Side-chain swaps in a minibinder against a HesB/YadR/YfhF-family protein

The surface covered by the binder consisted mainly of β-strands, bordered by loops and by a helix bearing a tryptophan, and it mixed hydrophobic side chains with serines and charged groups. It belonged to a HesB/YadR/YfhF-family protein from Paenibacillaceae. None of the binders described here was made or assayed, and both their structures and the effects on binding are predictions.

The target sequence was: MHLRVTAEAIQRFQSDWGYSAGDTVRIFVRYSGFSASGPYSFGIMKDQPQHPAVSETVDGITFFMEENDLWFLDNRELVLDANGEDIVIVHDGMAI

The starting design, a 63-residue minibinder, was: MINLYPYEVNGRVVWYFVVTTPSGRVYYHFRSIPIEEVKKMSEKEIERILRKRRERIERIYFN

Folding the sequences together gives this model.
């Protein structure tokens, strides 16, 4: 199980999200209603780690997921990428 | 299908689109803007920005 942040994503986080070295950034699971991917989706926020299960540090910025959120990855890689001005998360679109 | 439900966190509004393609792959597009900047925007400005983003996402995945 693996969390990856591309070079493109880190540049976008630094320029547009105001993240810098020393920040800790949580990828969390949020309820979003029913969809083809199920009722849950991702969110991104600065937060302090409590019980992190996976993490990746790039340019001094630590991206992590908490133990309680890990079930949503279903043992797959999560990639934070960028497309233009957007941060893009790709999660192979298998509904649980 | 493309759906938008923004959220607010850490003094920012995150504009969030979920894209489900015909193959079943799901892509999550996030863009973050300070709340104070959004408060300066009119409803028409916000609508225009969101429409242009939806159109761009449609071109990426559905063309």
């Amino acid at each position: 199980m693996h969390l990856r942040v591309t070079a493109e994503a880190i540049q976008r986080f630094q320029s547009d999200w105001g993240y810098s070295a020393g920040d800790t950034v949580r990828i969390f699971v949020r309820y979003s209603g029913f969809s083809a991917s199920g009722p849950y989706s991702f969110g991104i926020m600065k937060d302090q780690p409590q019980h992190p299960a996976v993490s990746e540090t790039v340019d001094g910025i630590t991206f992590f997921m908490e133990e309680n959120d890990l079930w949503f990855l279903d043992n797959r890689e999560l990639v934070l990428d960028a497309n233009g001005e957007d941060i893009v998360i790709v999660h192979d679109g298998m509904a649980i | 299908m493309i759906n938008l439900y923004p959220y607010e966190v850490n003094g920012r509004v995150v504009w969030y689109f979920v894209v489900t393609t015909p193959s079943g792959r799901v892509y999550y597009h996030f863009r973050s803007i300070p709340i104070e900047e959004v408060k300066k925007m009119s409803e028409k400005e916000i609508e225009r920005i969101l429409r242009k983003r939806r159109e761009r996402i449609e071109r990426i995945y559905f063309n």

In the starting model, the binder's third strand paired with a target strand, with backbone hydrogen bonds from binder Y28 and F30 to target I89 and I87, respectively. The binder's first two strands lay against target W17, R30 and the stretch from S41 to K46, while arginines on its second helix met target D86. Each variant was built on the best design available at the time, called the template, and compared with it. All swaps were in the binder.

The first variant combined R25K and H29Y in the third strand, and predicted binding was essentially unchanged. R25 had formed a salt bridge with target D92, which the lysine only grazed. Y29 lay against target D86 and V88 as the histidine had, but hydrogen-bonded to target N83 instead of D86. Binder R31 gained a salt bridge to D86, so gains and losses may have offset one another.

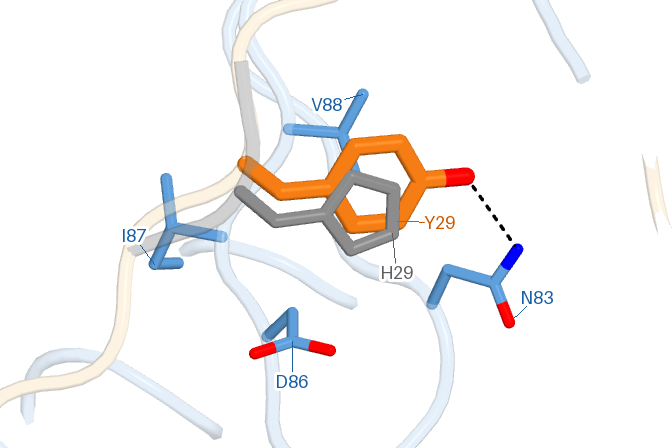
H29Y is shown with the old side chain in gray, the new one in orange, and target N83, D86, I87 and V88 in blue. Here and below, any dashes link polar atoms that lie close in one sampled model; the discussion ignores those that don't recur across predictions.

Pairing Y7W in the first strand with V26T in the third made no appreciable difference to predicted binding. The tryptophan kept the tyrosine's packing against target R30 and G43 but, lacking its hydroxyl, lost the hydrogen bond to the backbone of target I44. Position 26 exchanged contact with target S37 for a backbone hydrogen bond to target H91, which may have compensated.

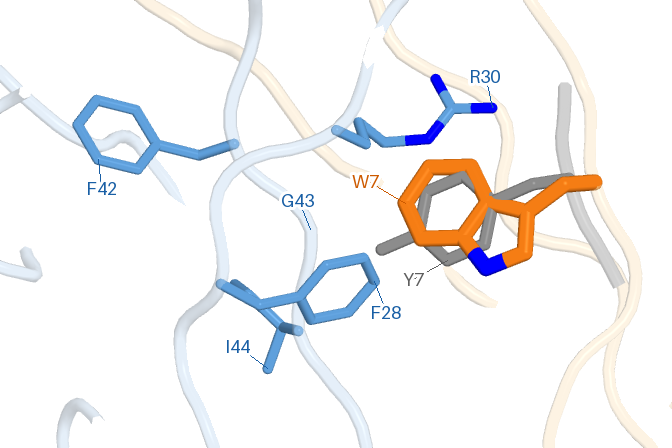
Y7W is shown with target F28, R30, G43 and I44.

With V9I, in the first strand, predicted binding stayed about the same. Valine and isoleucine both rested on target M45, and the extra carbon found no new partner.

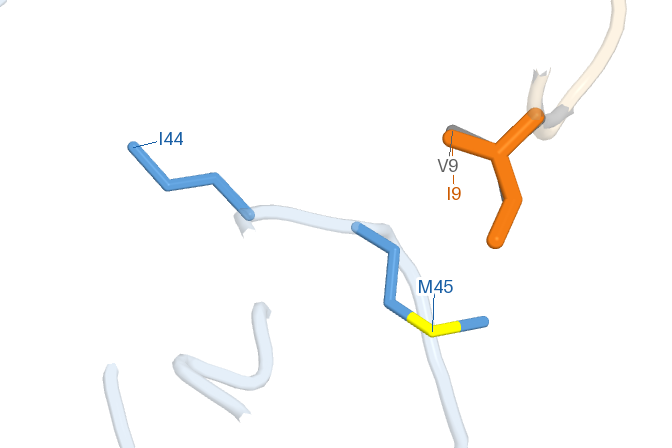
V9I appears beside target I44 and M45.

Y7W was next combined with T20Y in the second strand, giving neither a better nor a poorer predicted binder. W7 again covered target R30 and G43 without the bond to I44. Position 20 moved its contact from target A36 to S37, while binder V26 lost its own contact with S37. The larger ring thus seemed to redistribute packing on this target loop without adding to it.

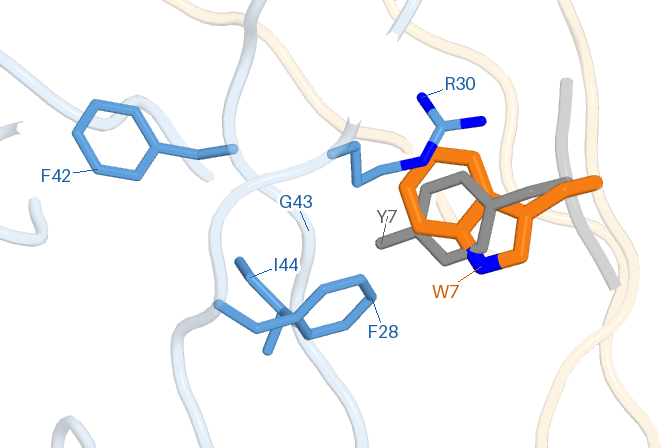
Y7W is drawn among target F28, R30, F42, G43 and I44.

G24E, in the third strand, greatly reduced predicted binding. The glycine had only brushed target G93 and M94, and the variant could not be placed reliably on the target. Glycine allows close approach and backbone angles that other residues disfavor, and a glutamate might also have been repelled by nearby target D92, but the contacts established neither explanation.

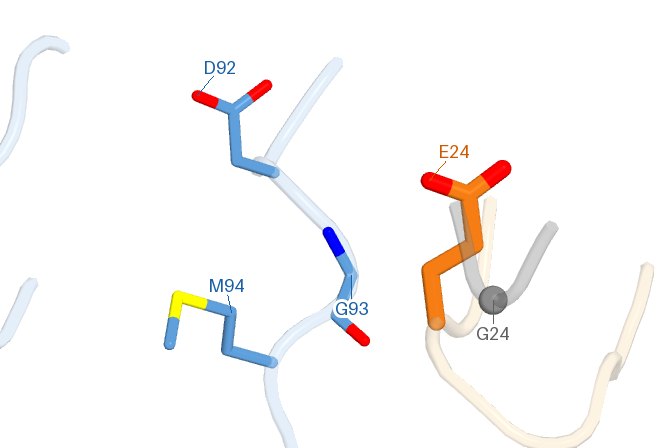
G24E is overlaid on the template's pose, with target D92, G93 and M94.

The third-strand swap F30L produced a far poorer predicted binder. The phenylalanine had packed against target W17, F42, I44, I87 and I89 while its backbone paired with I87. With leucine, no dependable binding mode emerged. Leucine is also hydrophobic, so this cluster probably required the reach and flat face of the phenyl ring as well.

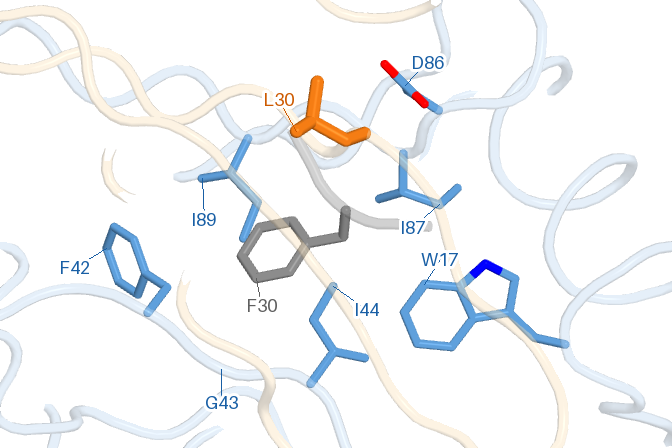
F30L is overlaid on the template's pose, with target W17, F42, I44, I87 and I89.

After I57H, in the second helix, predicted binding was reduced. The isoleucine had made only glancing contact with target D86, and the histidine made no lasting contact with the target. Losses elsewhere included the salt bridge from binder R25 to target D92 and the hydrogen bond from binder Y16 to target S41. A more polar residue may have disturbed the binder's own packing, although the local contacts did not explain the result.

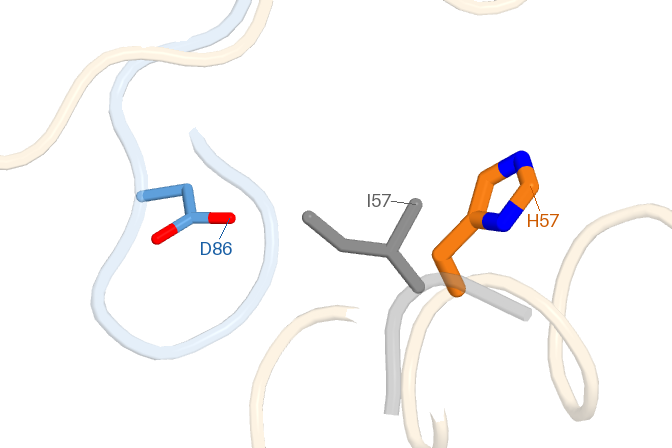
I57H is shown with target D86.

S32R, in the third strand, gave a poorer predicted binder. The small serine had sat against target W17, whereas the arginine variant had no well-defined position on the target. There may have been too little room beside the indole for a long, charged side chain.

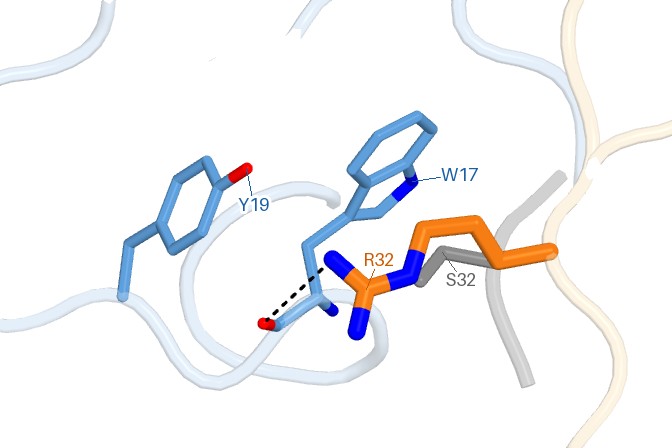
S32R appears with target W17 and Y19.

When R12P in the second strand was joined with Y28F in the third, predicted binding was sharply reduced. R12 had hydrogen-bonded to the backbone of target D16 and lain against W17, and Y28 had packed against target S41, F42 and I89. The variant's placement was too uncertain to assign new contacts. Proline was the likelier cause, since it lacks both arginine's reach and the amide hydrogen used in strand pairing, but neither swap was examined alone.

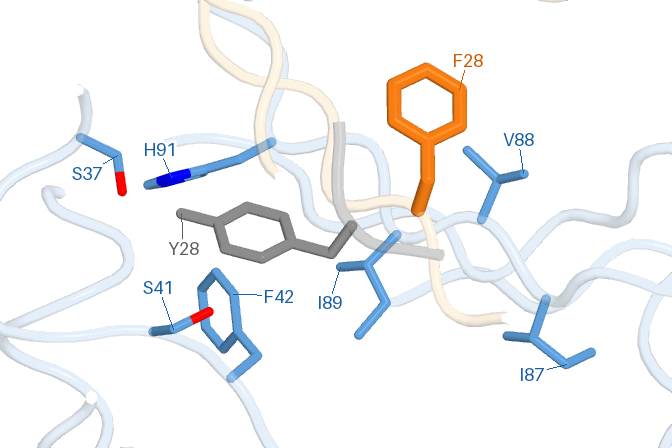
Y28F is drawn with target S41, F42, I89 and H91.

Y5F, in the first strand, left predicted binding much as it was. The tyrosine had just reached target R30, while the phenylalanine formed a backbone hydrogen bond with R30 and touched target S32. Binder T20 meanwhile lost contact with target A36. The hydroxyl at position 5 appeared dispensable.

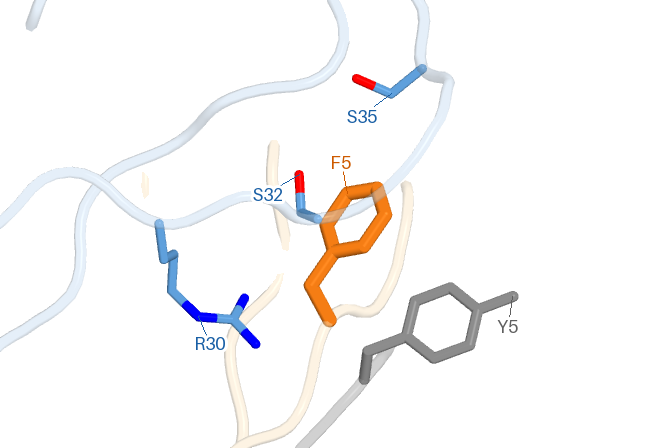
Y5F is shown beside target R30, S32 and S35.

The loop swap S23D had no evident effect on predicted binding. Neither serine nor aspartate engaged the target consistently, so the added charge presumably lay outside the interface.

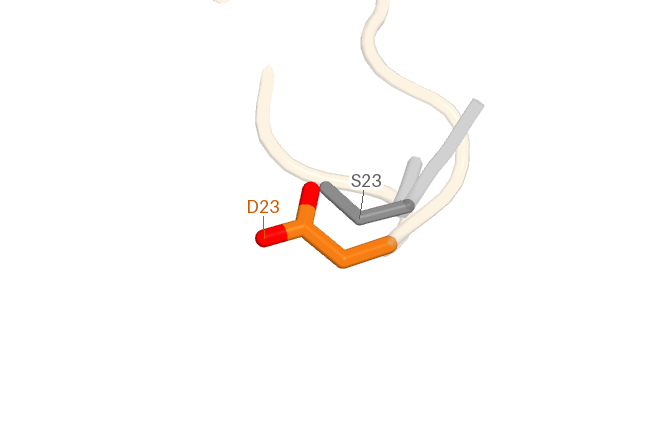
S23D is shown with no target residue near enough to be drawn.

A variant carrying R56K in the second helix was a comparable predicted binder. The arginine's salt bridge to target D86 disappeared, and the lysine found no stable partner. Binder H29 and R53 still engaged D86, which may have made this bridge redundant. The starting design remained the template.

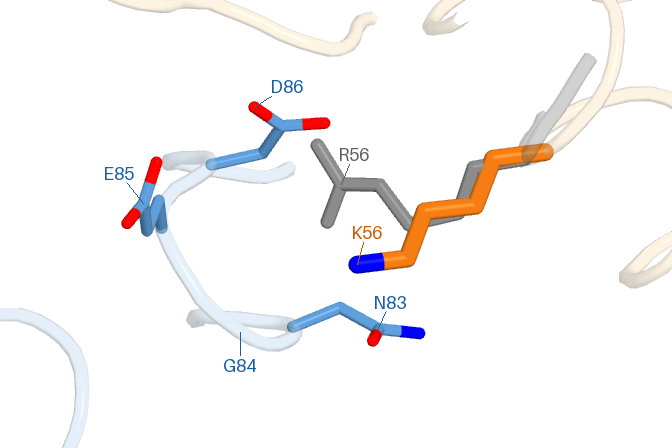
R56K appears with target N83, G84, E85 and D86.

V9A and Y16T, in the first and second strands, together gave a far better predicted binder. The alanine kept the valine's contact with target M45. Y16 had packed against and hydrogen-bonded to target S41, whereas the threonine only skimmed S41 and target R30. New packing arose between binder L4 and target S32, binder Y7 and target I44, and binder R25 and target V90, while contacts with target A36 and S37 were lost. Smaller side chains may have let the sheet settle more favorably, though the benefit could not be assigned to either swap. Both were carried forward in the new template.

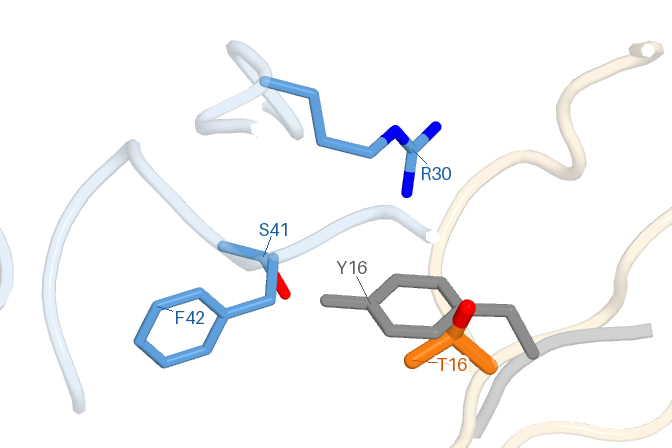
Y16T is shown with target R30, S41 and F42.

On this template, R31L in the third strand and V38L in the first helix left predicted binding about level. L31 gave up the arginine's packing and salt bridge with target E85, and position 38 had no persistent target contact before or after. Binder R53 formed a bridge to E85, suggesting that neighboring arginines could substitute for one another at this acidic loop. Neither swap was kept.

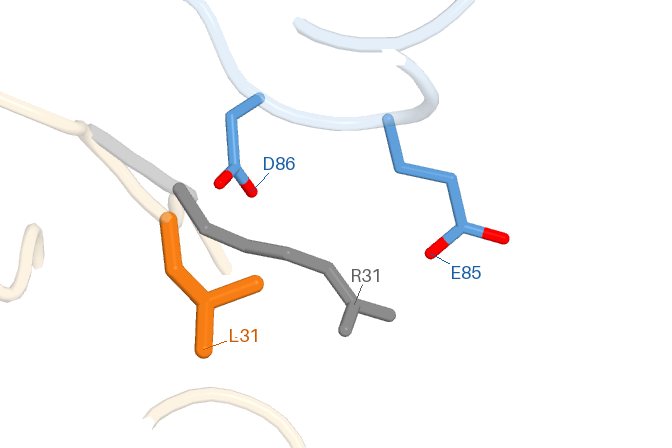
R31L is drawn beside target E85 and D86.

P6E, in the first strand, improved predicted binding. Proline and glutamate alike made only marginal contact with target R30, and no salt bridge appeared. Nearby, binder Y5 replaced L4 against target S32 and lost a backbone hydrogen bond to R30, and binder Y7 lost its packing against target I44. These shifts did not account for the gain. Removing proline may have favored a regular strand, or the negative charge may have complemented R30 at a distance. This variant became the template.

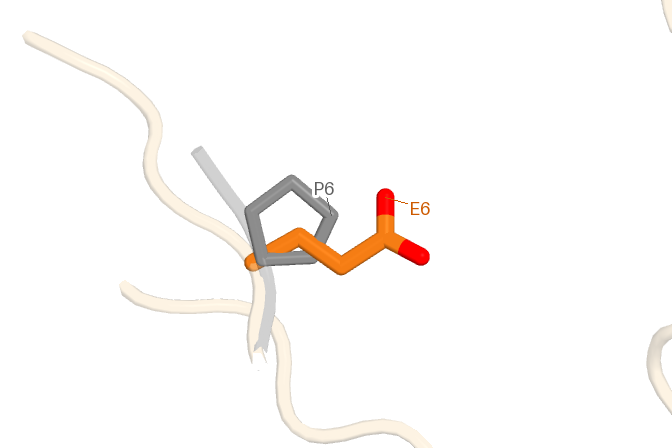
P6E is shown without target residues, none being close enough to draw.

With R12Y in the second strand and F30W in the third, the design became a much poorer predicted binder. Y12 stayed against target W17 but lost the arginine's hydrogen bond to the backbone of target D16. W30 retained all the phenylalanine's partners, and binder A9 parted from target M45, although polar contacts were gained with target F42 and D86. The bulkier indole may have shifted the sheet, or the lost bond may have mattered, and the paired swaps left both possibilities open.

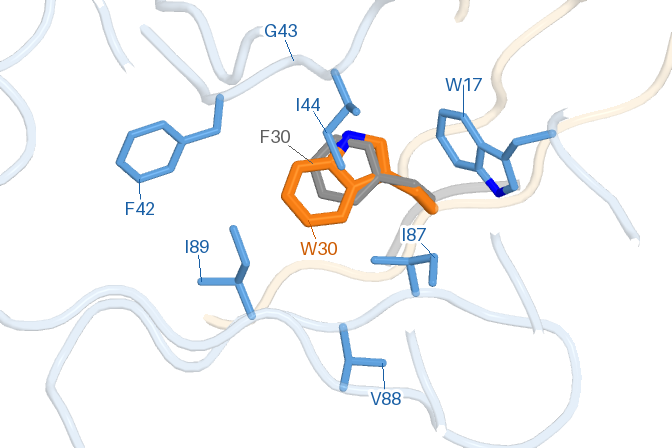
F30W appears among target W17, F42, I44, I87 and I89.

A9Y, in the first strand, reduced predicted binding. The tyrosine retained the alanine's contact with target M45 and also reached target F28, so a wider contact was not a better one. Together with the neutral exchange of valine for isoleucine, this suggested that added bulk earned nothing here and that an aromatic ring fitted less well than a methyl group.

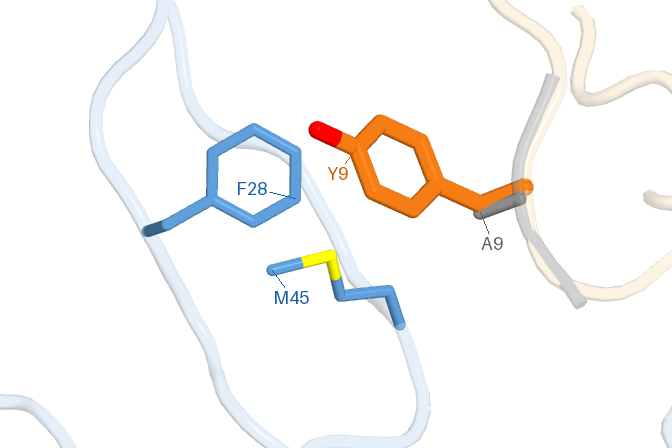
A9Y is shown with target F28 and M45.

The best design overall carried P6E, V9A and Y16T. It was a far better predicted binder than the starting design, and its interface was modelled with confidence.

Its sequence was: MINLYEYEANGRVVWTFVVTTPSGRVYYHFRSIPIEEVKKMSEKEIERILRKRRERIERIYFN

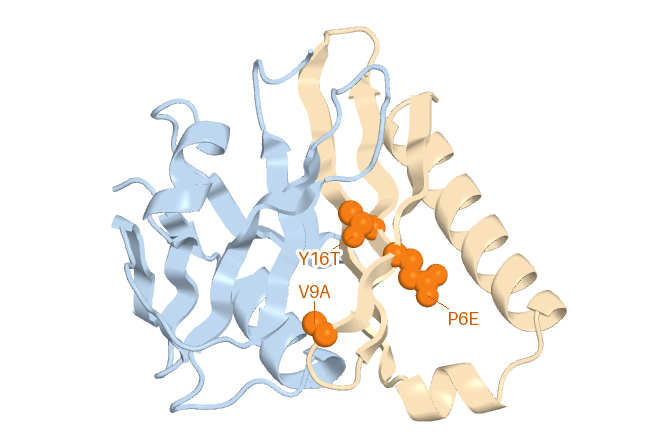
The whole final complex is shown with the target in pale blue, the binder in pale orange, and the side chains that differ from the start as orange spheres.

Taken together, the predictions favored a binder whose third strand paired with the target's, through backbone bonds from binder V26, Y28 and F30 to target H91, I89 and I87. Phenylalanine at binder position 30 best suited the hydrophobic cluster of target W17, F42, I44, I87 and I89, with the ring of binder Y28 alongside. Target W17 was also covered by binder V14, the small S32 and R12, which bonded to the backbone of target D16. An aromatic residue at binder position 7 lay over target R30 and G43. Binder arginines complemented target E85, D86 and D92, although individual salt bridges appeared expendable.

In the first two strands, the predictions favored alanine at binder position 9 together with threonine at 16, and glutamate over proline at 6. They disfavored leucine at 30, glutamate in place of G24, arginine at 32, tyrosine at 9 and histidine in place of I57, as well as the pairs R12P with Y28F and R12Y with F30W. The best predicted fit to this target came from preserving the paired strand and its aromatic residues while keeping the side chains facing target S41 and M45 small.